# Binder replacements against a Verrucomicrobiota translational repressor

The target is a cytotoxic translational repressor of a toxin-antitoxin stability system from Verrucomicrobiota.

Target sequence: MSDRRRHYESHLSSAAAAFVIGLPRCKQRLVLDLADQLAAHPFQVSDYRETDAAGRMVENLLCDGYLFSYWVDHASREVRITDIIKI

Starting minibinder: MKEEKLKEIEKLLKEKAEEIEGLDELQQKVAFIAHLAGLKKRFPEVLSGEEIDKRLEKFYKKILERPGVSPEELFEEAMEVLREFFEEYVLQ

Structure prediction before any mutation:
């Protein structure tokens, strides 16, 4: 059964988008695919989570040499990526 | 003063290292890396540029590849990187 309310989309902050634009094109594609994978699994267990200053539960997941910091906005069904760090 | 910024960064890193002592090893490493990345954004006047980015990338890879790194070691090794960077590029 297909239910659009179960589909999540990734959203990159301006800082995360700037990081991606600064990468070589092959790495841009890789990182954007990883971001989509985060949205495909919005309930996955991240490597570390903590509350930010705004009270949001920030997830931190190490994936393929990048650390993604994000929070899941269940009301809008978005995985909101706030930062991406090259490891 | 830039020396005061380094002391403040050191305090925040030490506090984080103490905070994460109860986590498992991977969680400790990820939490510490995420915290240090946040400090880069909080202290852009002293922690910006390609050189600190390269040094921190090397540090992150080193600690993720080594088993058995304690939070105290994470703190001490990070401070070694930061002090060398400050002496060479910031406190000139």
């Amino acid at each position: 059964m297909s239910d659009r309310r179960r589909h999540y989309e990734s959203h990159l902050s301006s800082a995360a988008a700037a990081f991606v634009i600064g990468l070589p094109r092959c790495k841009q594609r890789l990182v954007l695919d990883l971001a989509d994978q985060l949205a495909a699994h919005p309930f996955q267990v991240s490597d570390y989570r903590e509350t930010d200053a705004a009270g949001r539960m920030v997830e931190n997941l190490l994936c393929d040499g990048y650390l993604f910091s994000y929070w899941v906005d269940h009301a809008s069904r978005e995985v909101r990526i706030t930062d991406i760090i090259k490891i | 003063m830039k020396e005061e910024k380094l002391k403040e960064i050191e305090k925040l890193l030490k506090e984080k290292a103490e905070e994460i002592e109860g986590l498992d090893e991977l969680q400790q490493k990820v939490a510490f890396i995420a915290h240090l990345a946040g400090l880069k954004k909080r202290f852009p006047e002293v922690l910006s540029g390609e050189e600190i980015d390269k040094r921190l990338e090397k540090f992150y890879k080193k600690i993720l590849e080594r088993p058995g790194v304690s939070p105290e070691e994470l703190f001490e090794e990070a401070m070694e990187v930061l002090r060398e960077f400050f002496e060479e590029y910031v406190l000139q």

All structures and binding effects here are computed estimates, untested by experiment.

## Trial 1: A37G+G38K

Problem: Could you tell me whether A37G+G38K tends to improve or spoil binding?

Solution: It is predicted to improve it, so this variant becomes the parent sequence, the basis for further trials. In binder helix 2, Gly38 had no lasting contact, whereas Lys38 forms a salt bridge with target Glu50. Ala37 rested against target Ile85; Gly37 only grazes Ile85 and Asp83, while binder Ile33 now reaches Ile85. Charge pairing and a closer fit may both contribute.

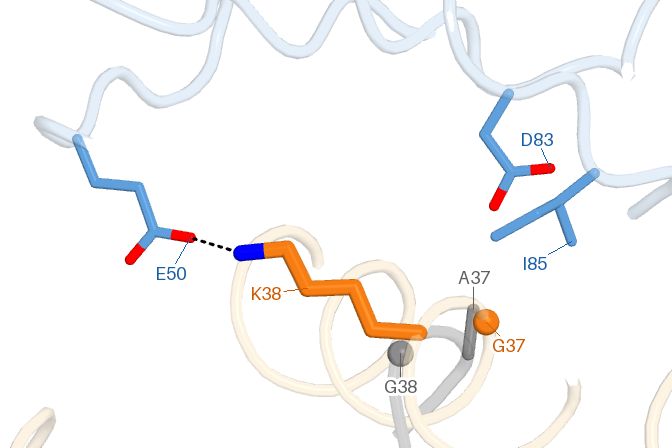
A37G+G38K, with old side chains gray, new ones orange, and target Glu50, Asp83 and Ile85 blue. Dashes in these pictures mark polar contacts in a single prediction; the text goes by what most predictions agree on, which may be fewer bonds.

## Trial 2: A34T+E57K

Problem: Does A34T+E57K loosen the binder's hold?

Solution: Yes, the predicted hold is much weaker, and the parent sequence stays. In helix 2, Thr34, like alanine, only brushes the target around Asn60 and Leu67. In helix 3, Lys57 keeps glutamate's contact with target Lys86 but puts positive charge beside positive charge. Binder Ile33 also loses target Ile85. Repulsion or crowding could be responsible.

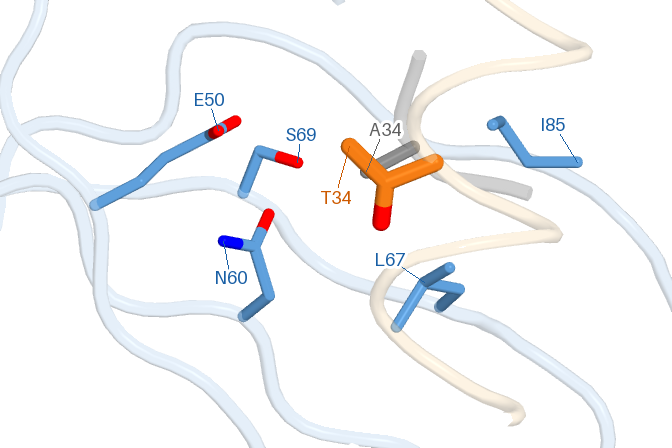
A34T amid target Glu50, Asn60, Leu67, Ser69 and Ile85.

## Trial 3: D24S+E72R

Problem: Does D24S+E72R bind less or more avidly than the parent sequence?

Solution: About equally avidly in the model, and neither replacement is kept. Binder positions 24, in a loop, and 72, in helix 4, make no lasting target contact before or after, which probably explains why their charges matter little.

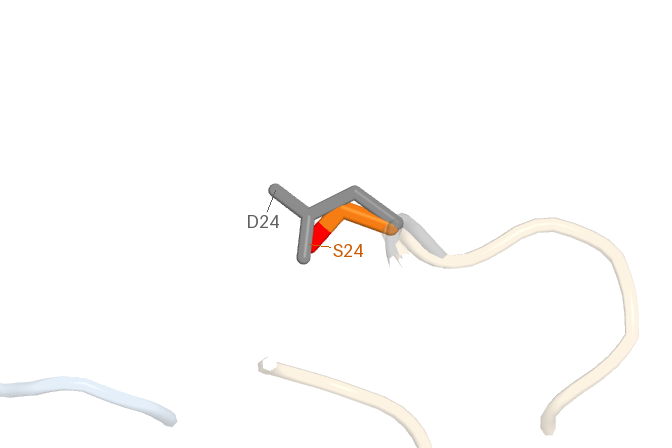
D24S, with no target residue near enough to draw.

## Trial 4: I33V+K38R

Problem: Hypothetically, would I33V+K38R make binding worse or better?

Solution: Worse, by prediction, so both are dropped. Binder Ile33 lies against a hydrophobic patch formed by target Leu67, Ile85 and Ile87; the shorter valine no longer reaches Ile87. Arg38 preserves lysine's salt bridge to target Glu50. Lost packing is a plausible cause, although arginine's different shape may also matter.

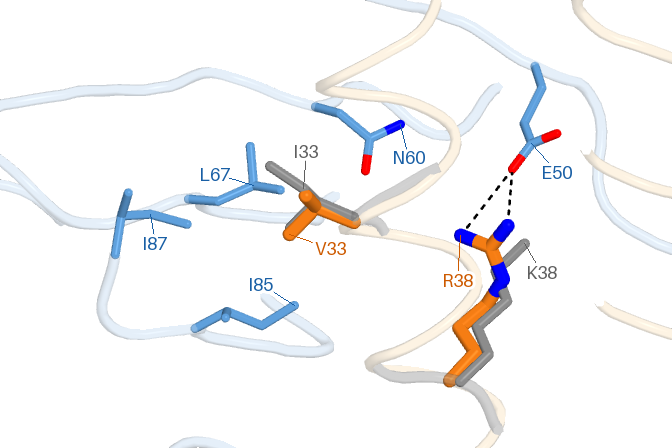
I33V+K38R with target Glu50, Asn60, Leu67, Ile85 and Ile87.

## Trial 5: E19P

Problem: Assess whether E19P damages binding.

Solution: It does; predicted binding suffers severely, and the parent sequence stands. Glu19, in binder helix 1, sits near the like-charged target Glu50, so removing it looks attractive. With proline, however, the binder cannot be placed reliably on the target. Proline lacks the backbone amide hydrogen that helices use and may distort this segment.

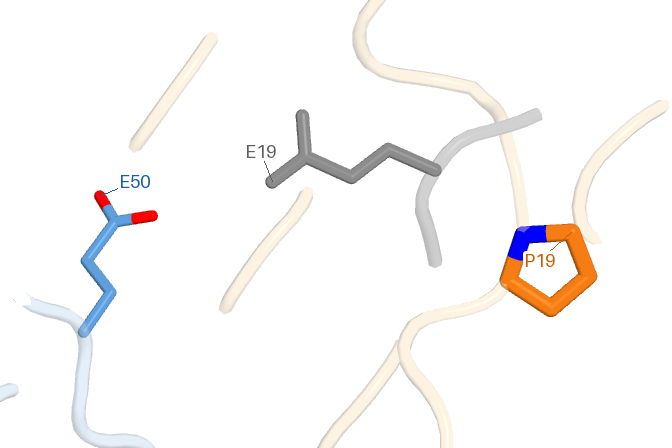
E19P laid onto the parent sequence's pose, near target Glu50.

## Trial 6: A31W+I33G

Problem: Determine whether A31W+I33G retains, exceeds or falls short of the parent sequence's binding.

Solution: It falls far short in the prediction and is discarded. In helix 2, Ala31 sat against target Tyr48, and Ile33 covered target Leu67, Ile85 and Ile87. The variant has no dependable binding arrangement, so its contacts are unknown. Tryptophan may overfill one site while glycine empties the other.

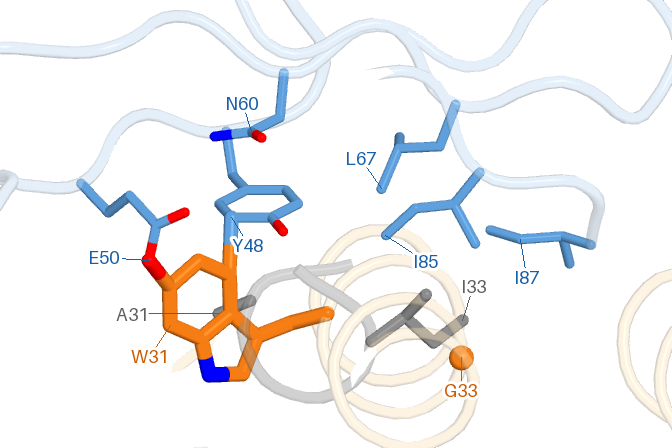
A31W+I33G with target Tyr48, Leu67, Ile85 and Ile87.

## Trial 7: E57Q

Problem: Would you say E57Q tends to improve or spoil binding?

Solution: It is expected to improve it, and Gln57 joins the parent sequence. Binder Glu57 contacted target Lys86, though the salt bridge they formed in the starting design was already absent. Glutamine keeps that contact, adds one with target Ile87 and hydrogen-bonds to its backbone. Unlike a carboxylate, the neutral amide can donate a hydrogen bond, which likely suits this end of the target chain.

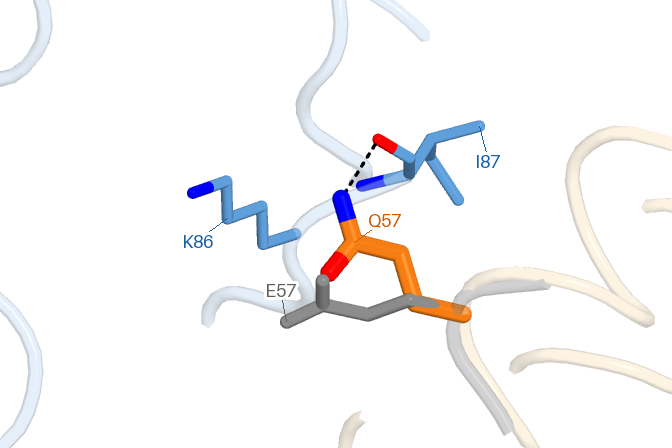
E57Q beside target Lys86 and Ile87.

## Trial 8: E19R+Q27N

Problem: Does E19R+Q27N reduce how well the binder holds on?

Solution: Yes, the modeled hold is reduced, and the pair is set aside. Binder Arg19 removes the like-charge pairing with target Glu50 but finds no lasting partner. In helix 2, Asn27 skims target Asp47 and Tyr48, as glutamine did. Elsewhere, binder Lys16 gains a hydrogen bond to target Tyr48, while binder Val30 loses target Leu62. These mixed changes offer no clear explanation.

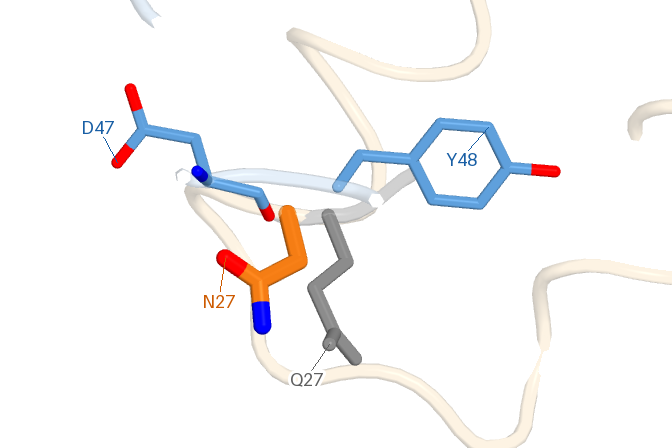
Q27N near target Asp47 and Tyr48.

## Trial 9: A34Y+Y60T

Problem: Does A34Y+Y60T bind less or more avidly than the parent sequence?

Solution: Far less avidly, the model suggests, so neither is adopted. Binder Tyr34 presses against target Glu50, Asn60 and Leu67, where alanine made only glancing contact. In helix 3, Tyr60 covered target Ile85 and Ile87, but threonine reaches only Ile87. Binder Lys16 loses its salt bridge to target Glu50, and binder Val30 loses target Leu62. The added ring may wedge the surfaces apart, while the removed one leaves hydrophobic surface uncovered.

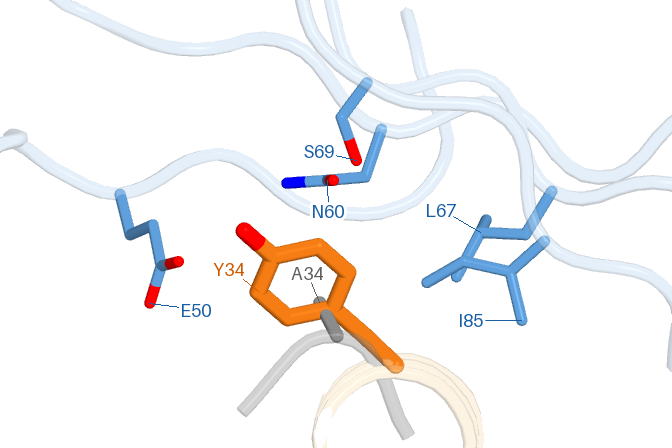
A34Y among target Glu50, Asn60, Leu67, Ser69 and Ile85.

## Trial 10: G37A

Problem: Would G37A make this binder worse or better?

Solution: Worse in the prediction, so Gly37 stays. Binder Ala37 regains direct packing with target Ile85, which glycine only grazed, but binder Ile33 loses that same partner. This reversal isolates one replacement from the first trial and supports glycine's contribution. Even a methyl group apparently holds helix 2 too far off the target's strand.

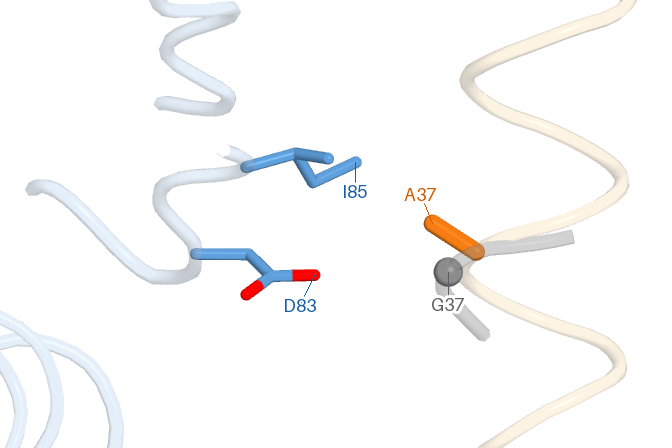
G37A beside target Asp83 and Ile85.

## Trial 11: L23W

Problem: Assess whether L23W harms binding.

Solution: It does; computed binding drops sharply, and Leu23 remains. In the binder's loop, both leucine and tryptophan lean on target Tyr48, but with tryptophan the binder shifts. Its Ala34 and Lys41 gain contacts with target Leu67 and Ile85, respectively, while its Val30 and Ile33 both lose Leu67, and Val30 also loses target Leu62. The large ring seems to lever helix 2 out of position.

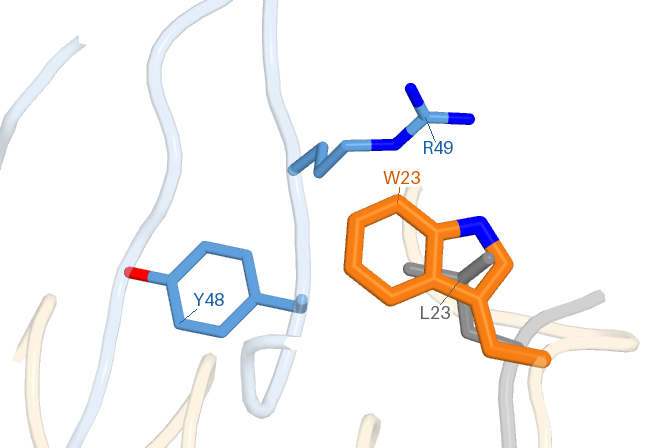
L23W next to target Tyr48 and Arg49.

## Trial 12: A31F+L64M

Problem: Does A31F+L64M retain, exceed or fall short of the parent sequence's binding?

Solution: It is predicted to fall far short and is not kept. Binder Ala31 contacted target Tyr48, and Leu64, in helix 3, contacted target Leu62 and Ile87. The variant yields no trustworthy placement. A large ring at position 31 also featured in the sixth trial, suggesting crowding, though neither trial isolates it.

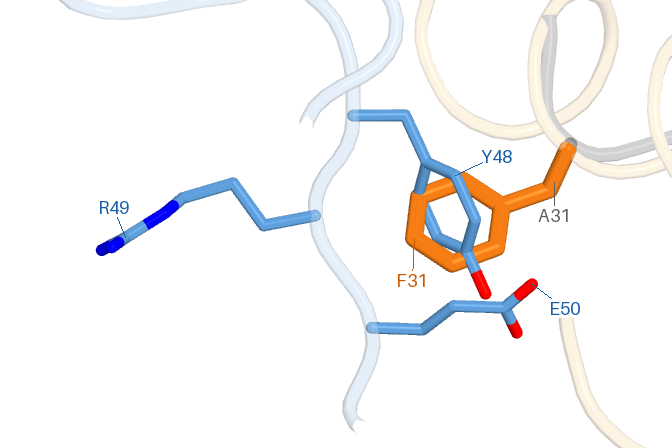
A31F laid onto the parent sequence's pose, near target Tyr48, Arg49 and Glu50.

## Trial 13: L23I+L64H

Problem: Can you tell me whether L23I+L64H tends to improve or spoil binding?

Solution: It seems to do neither in the model, and the parent sequence is unchanged. Binder Ile23, the same size as leucine, preserves contact with target Tyr48. Binder His64 keeps target Ile87 but gives up Leu62. Binder Val30 trades target Leu62 for Asn60, binder Gln57 loses packing with target Ile87, and binder Gln27 gains a hydrogen bond to the backbone of target Asp47. Gains and losses may roughly cancel.

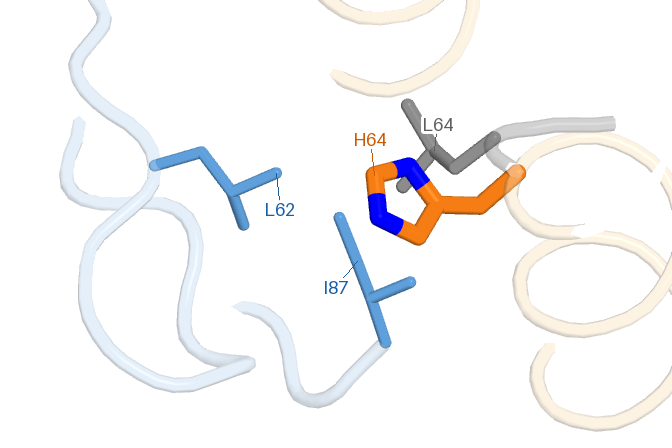
L64H beside target Leu62 and Ile87.

## Trial 14: L26Y+Q57L

Problem: Does L26Y+Q57L weaken the binder's hold?

Solution: Yes, the expected hold is far weaker, so both are left behind. In helix 2, Tyr26 rests against target Asp47, which leucine only brushed. Binder Leu57 still touches target Ile87 but cannot form glutamine's hydrogen bond, and it loses target Lys86. Binder Val30 also loses target Leu62 and Leu67, and binder Ile33 loses target Ile85. Polar and hydrophobic losses probably both count.

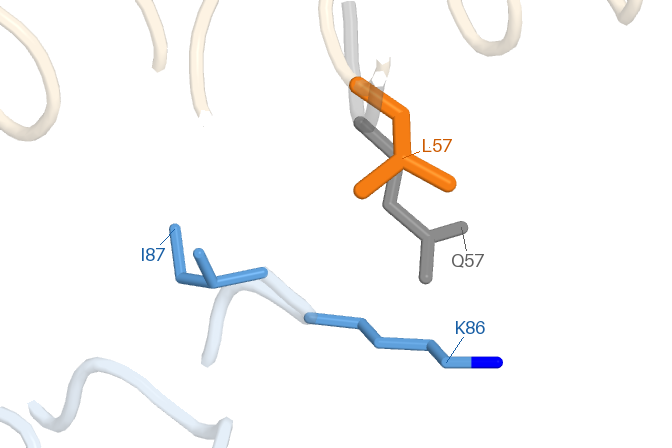
Q57L by target Lys86 and Ile87.

## Trial 15: A31G+K61R

Problem: Does A31G+K61R bind less or more avidly than the parent sequence?

Solution: More avidly, by prediction, and both enter the parent sequence. Binder Gly31 only skims target Tyr48, where alanine packed. In helix 3, Lys61 hardly reached target Ile87, whereas arginine lies against it and hydrogen-bonds to its backbone. Binder Lys16 gains a hydrogen bond to target Tyr48 and binder Val30 gains target Asn60, although binder Ile33 loses Ile87. Extra room, arginine's longer reach or both may explain the gain.

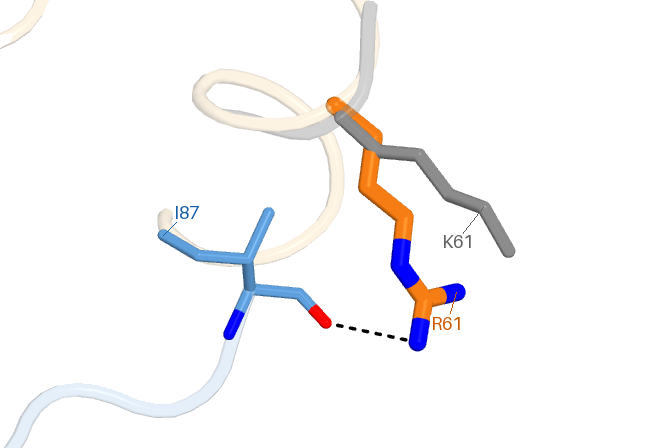
K61R beside target Ile87.

## Trial 16: E19G+Q57F

Problem: Hypothetically, would E19G+Q57F make binding worse or better?

Solution: Worse, the model predicts, so neither is carried forward. Binder Gly19 removes the like charge near target Glu50 but makes no lasting contact and may loosen helix 1. Binder Phe57 keeps contact with target Lys86 and Ile87 without glutamine's hydrogen bond. Binder Ile33 regains Ile87, but binder Arg61 loses both its hydrogen bond and its packing there, and binder Leu64 loses target Leu62. Hydrophobic bulk seems a poor substitute for those polar links.

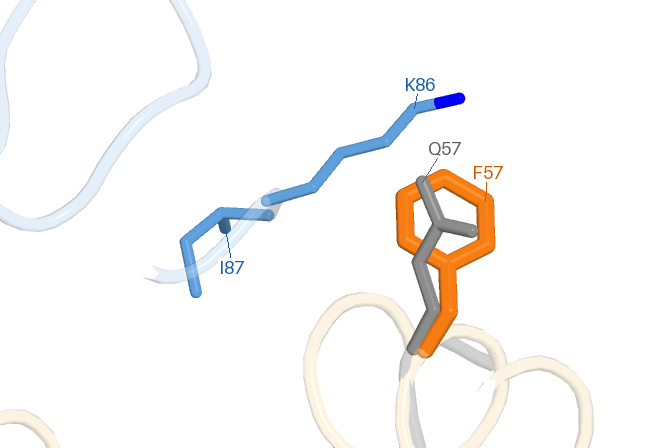
Q57F against target Lys86 and Ile87.

## What this target wants from a binder

The best design carries A31G+A37G+G38K+E57Q+K61R. It is predicted to bind far better than the starting design, with a confidently modeled interface.

Final sequence: MKEEKLKEIEKLLKEKAEEIEGLDELQQKVGFIAHLGKLKKRFPEVLSGEEIDKRLQKFYRKILERPGVSPEELFEEAMEVLREFFEEYVLQ

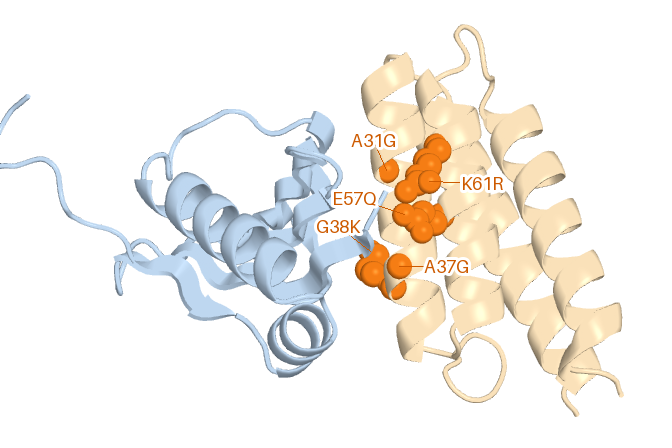
The final complex, with the target pale blue, the binder pale orange and side chains that differ from the start as orange spheres.

The predictions favor a close hydrophobic fit along binder helix 2, with Val30 against target Asp47, Tyr48, Asn60, Leu62 and Leu67, and Ile33 against target Leu67 and Ile85. Small residues at binder positions 31, 34 and 37 appear to permit that fit, though only glycine at 37 is tested in isolation. Binder position 23 suits leucine or isoleucine against target Tyr48, and binder Tyr60 and Leu64 extend the hydrophobic cover over target Leu62, Ile85 and Ile87.

Around this center, the models favor positive residues facing the target's acids: binder Lys16 and Lys38 with Glu50, and binder Lys41 with Asp83. They also favor hydrogen-bond donors, binder Gln57 and Arg61, at the backbone of the target's terminal Ile87.

The predictions argue against tryptophan at binder position 23 and proline at 19. Less certainly, because these replacements come in pairs, they disfavor large rings at 31 or 34, smaller residues at 33 or 60, and lysine or hydrophobic residues at 57. Despite the like charge of binder Glu19, no variant replacing it improves predicted binding.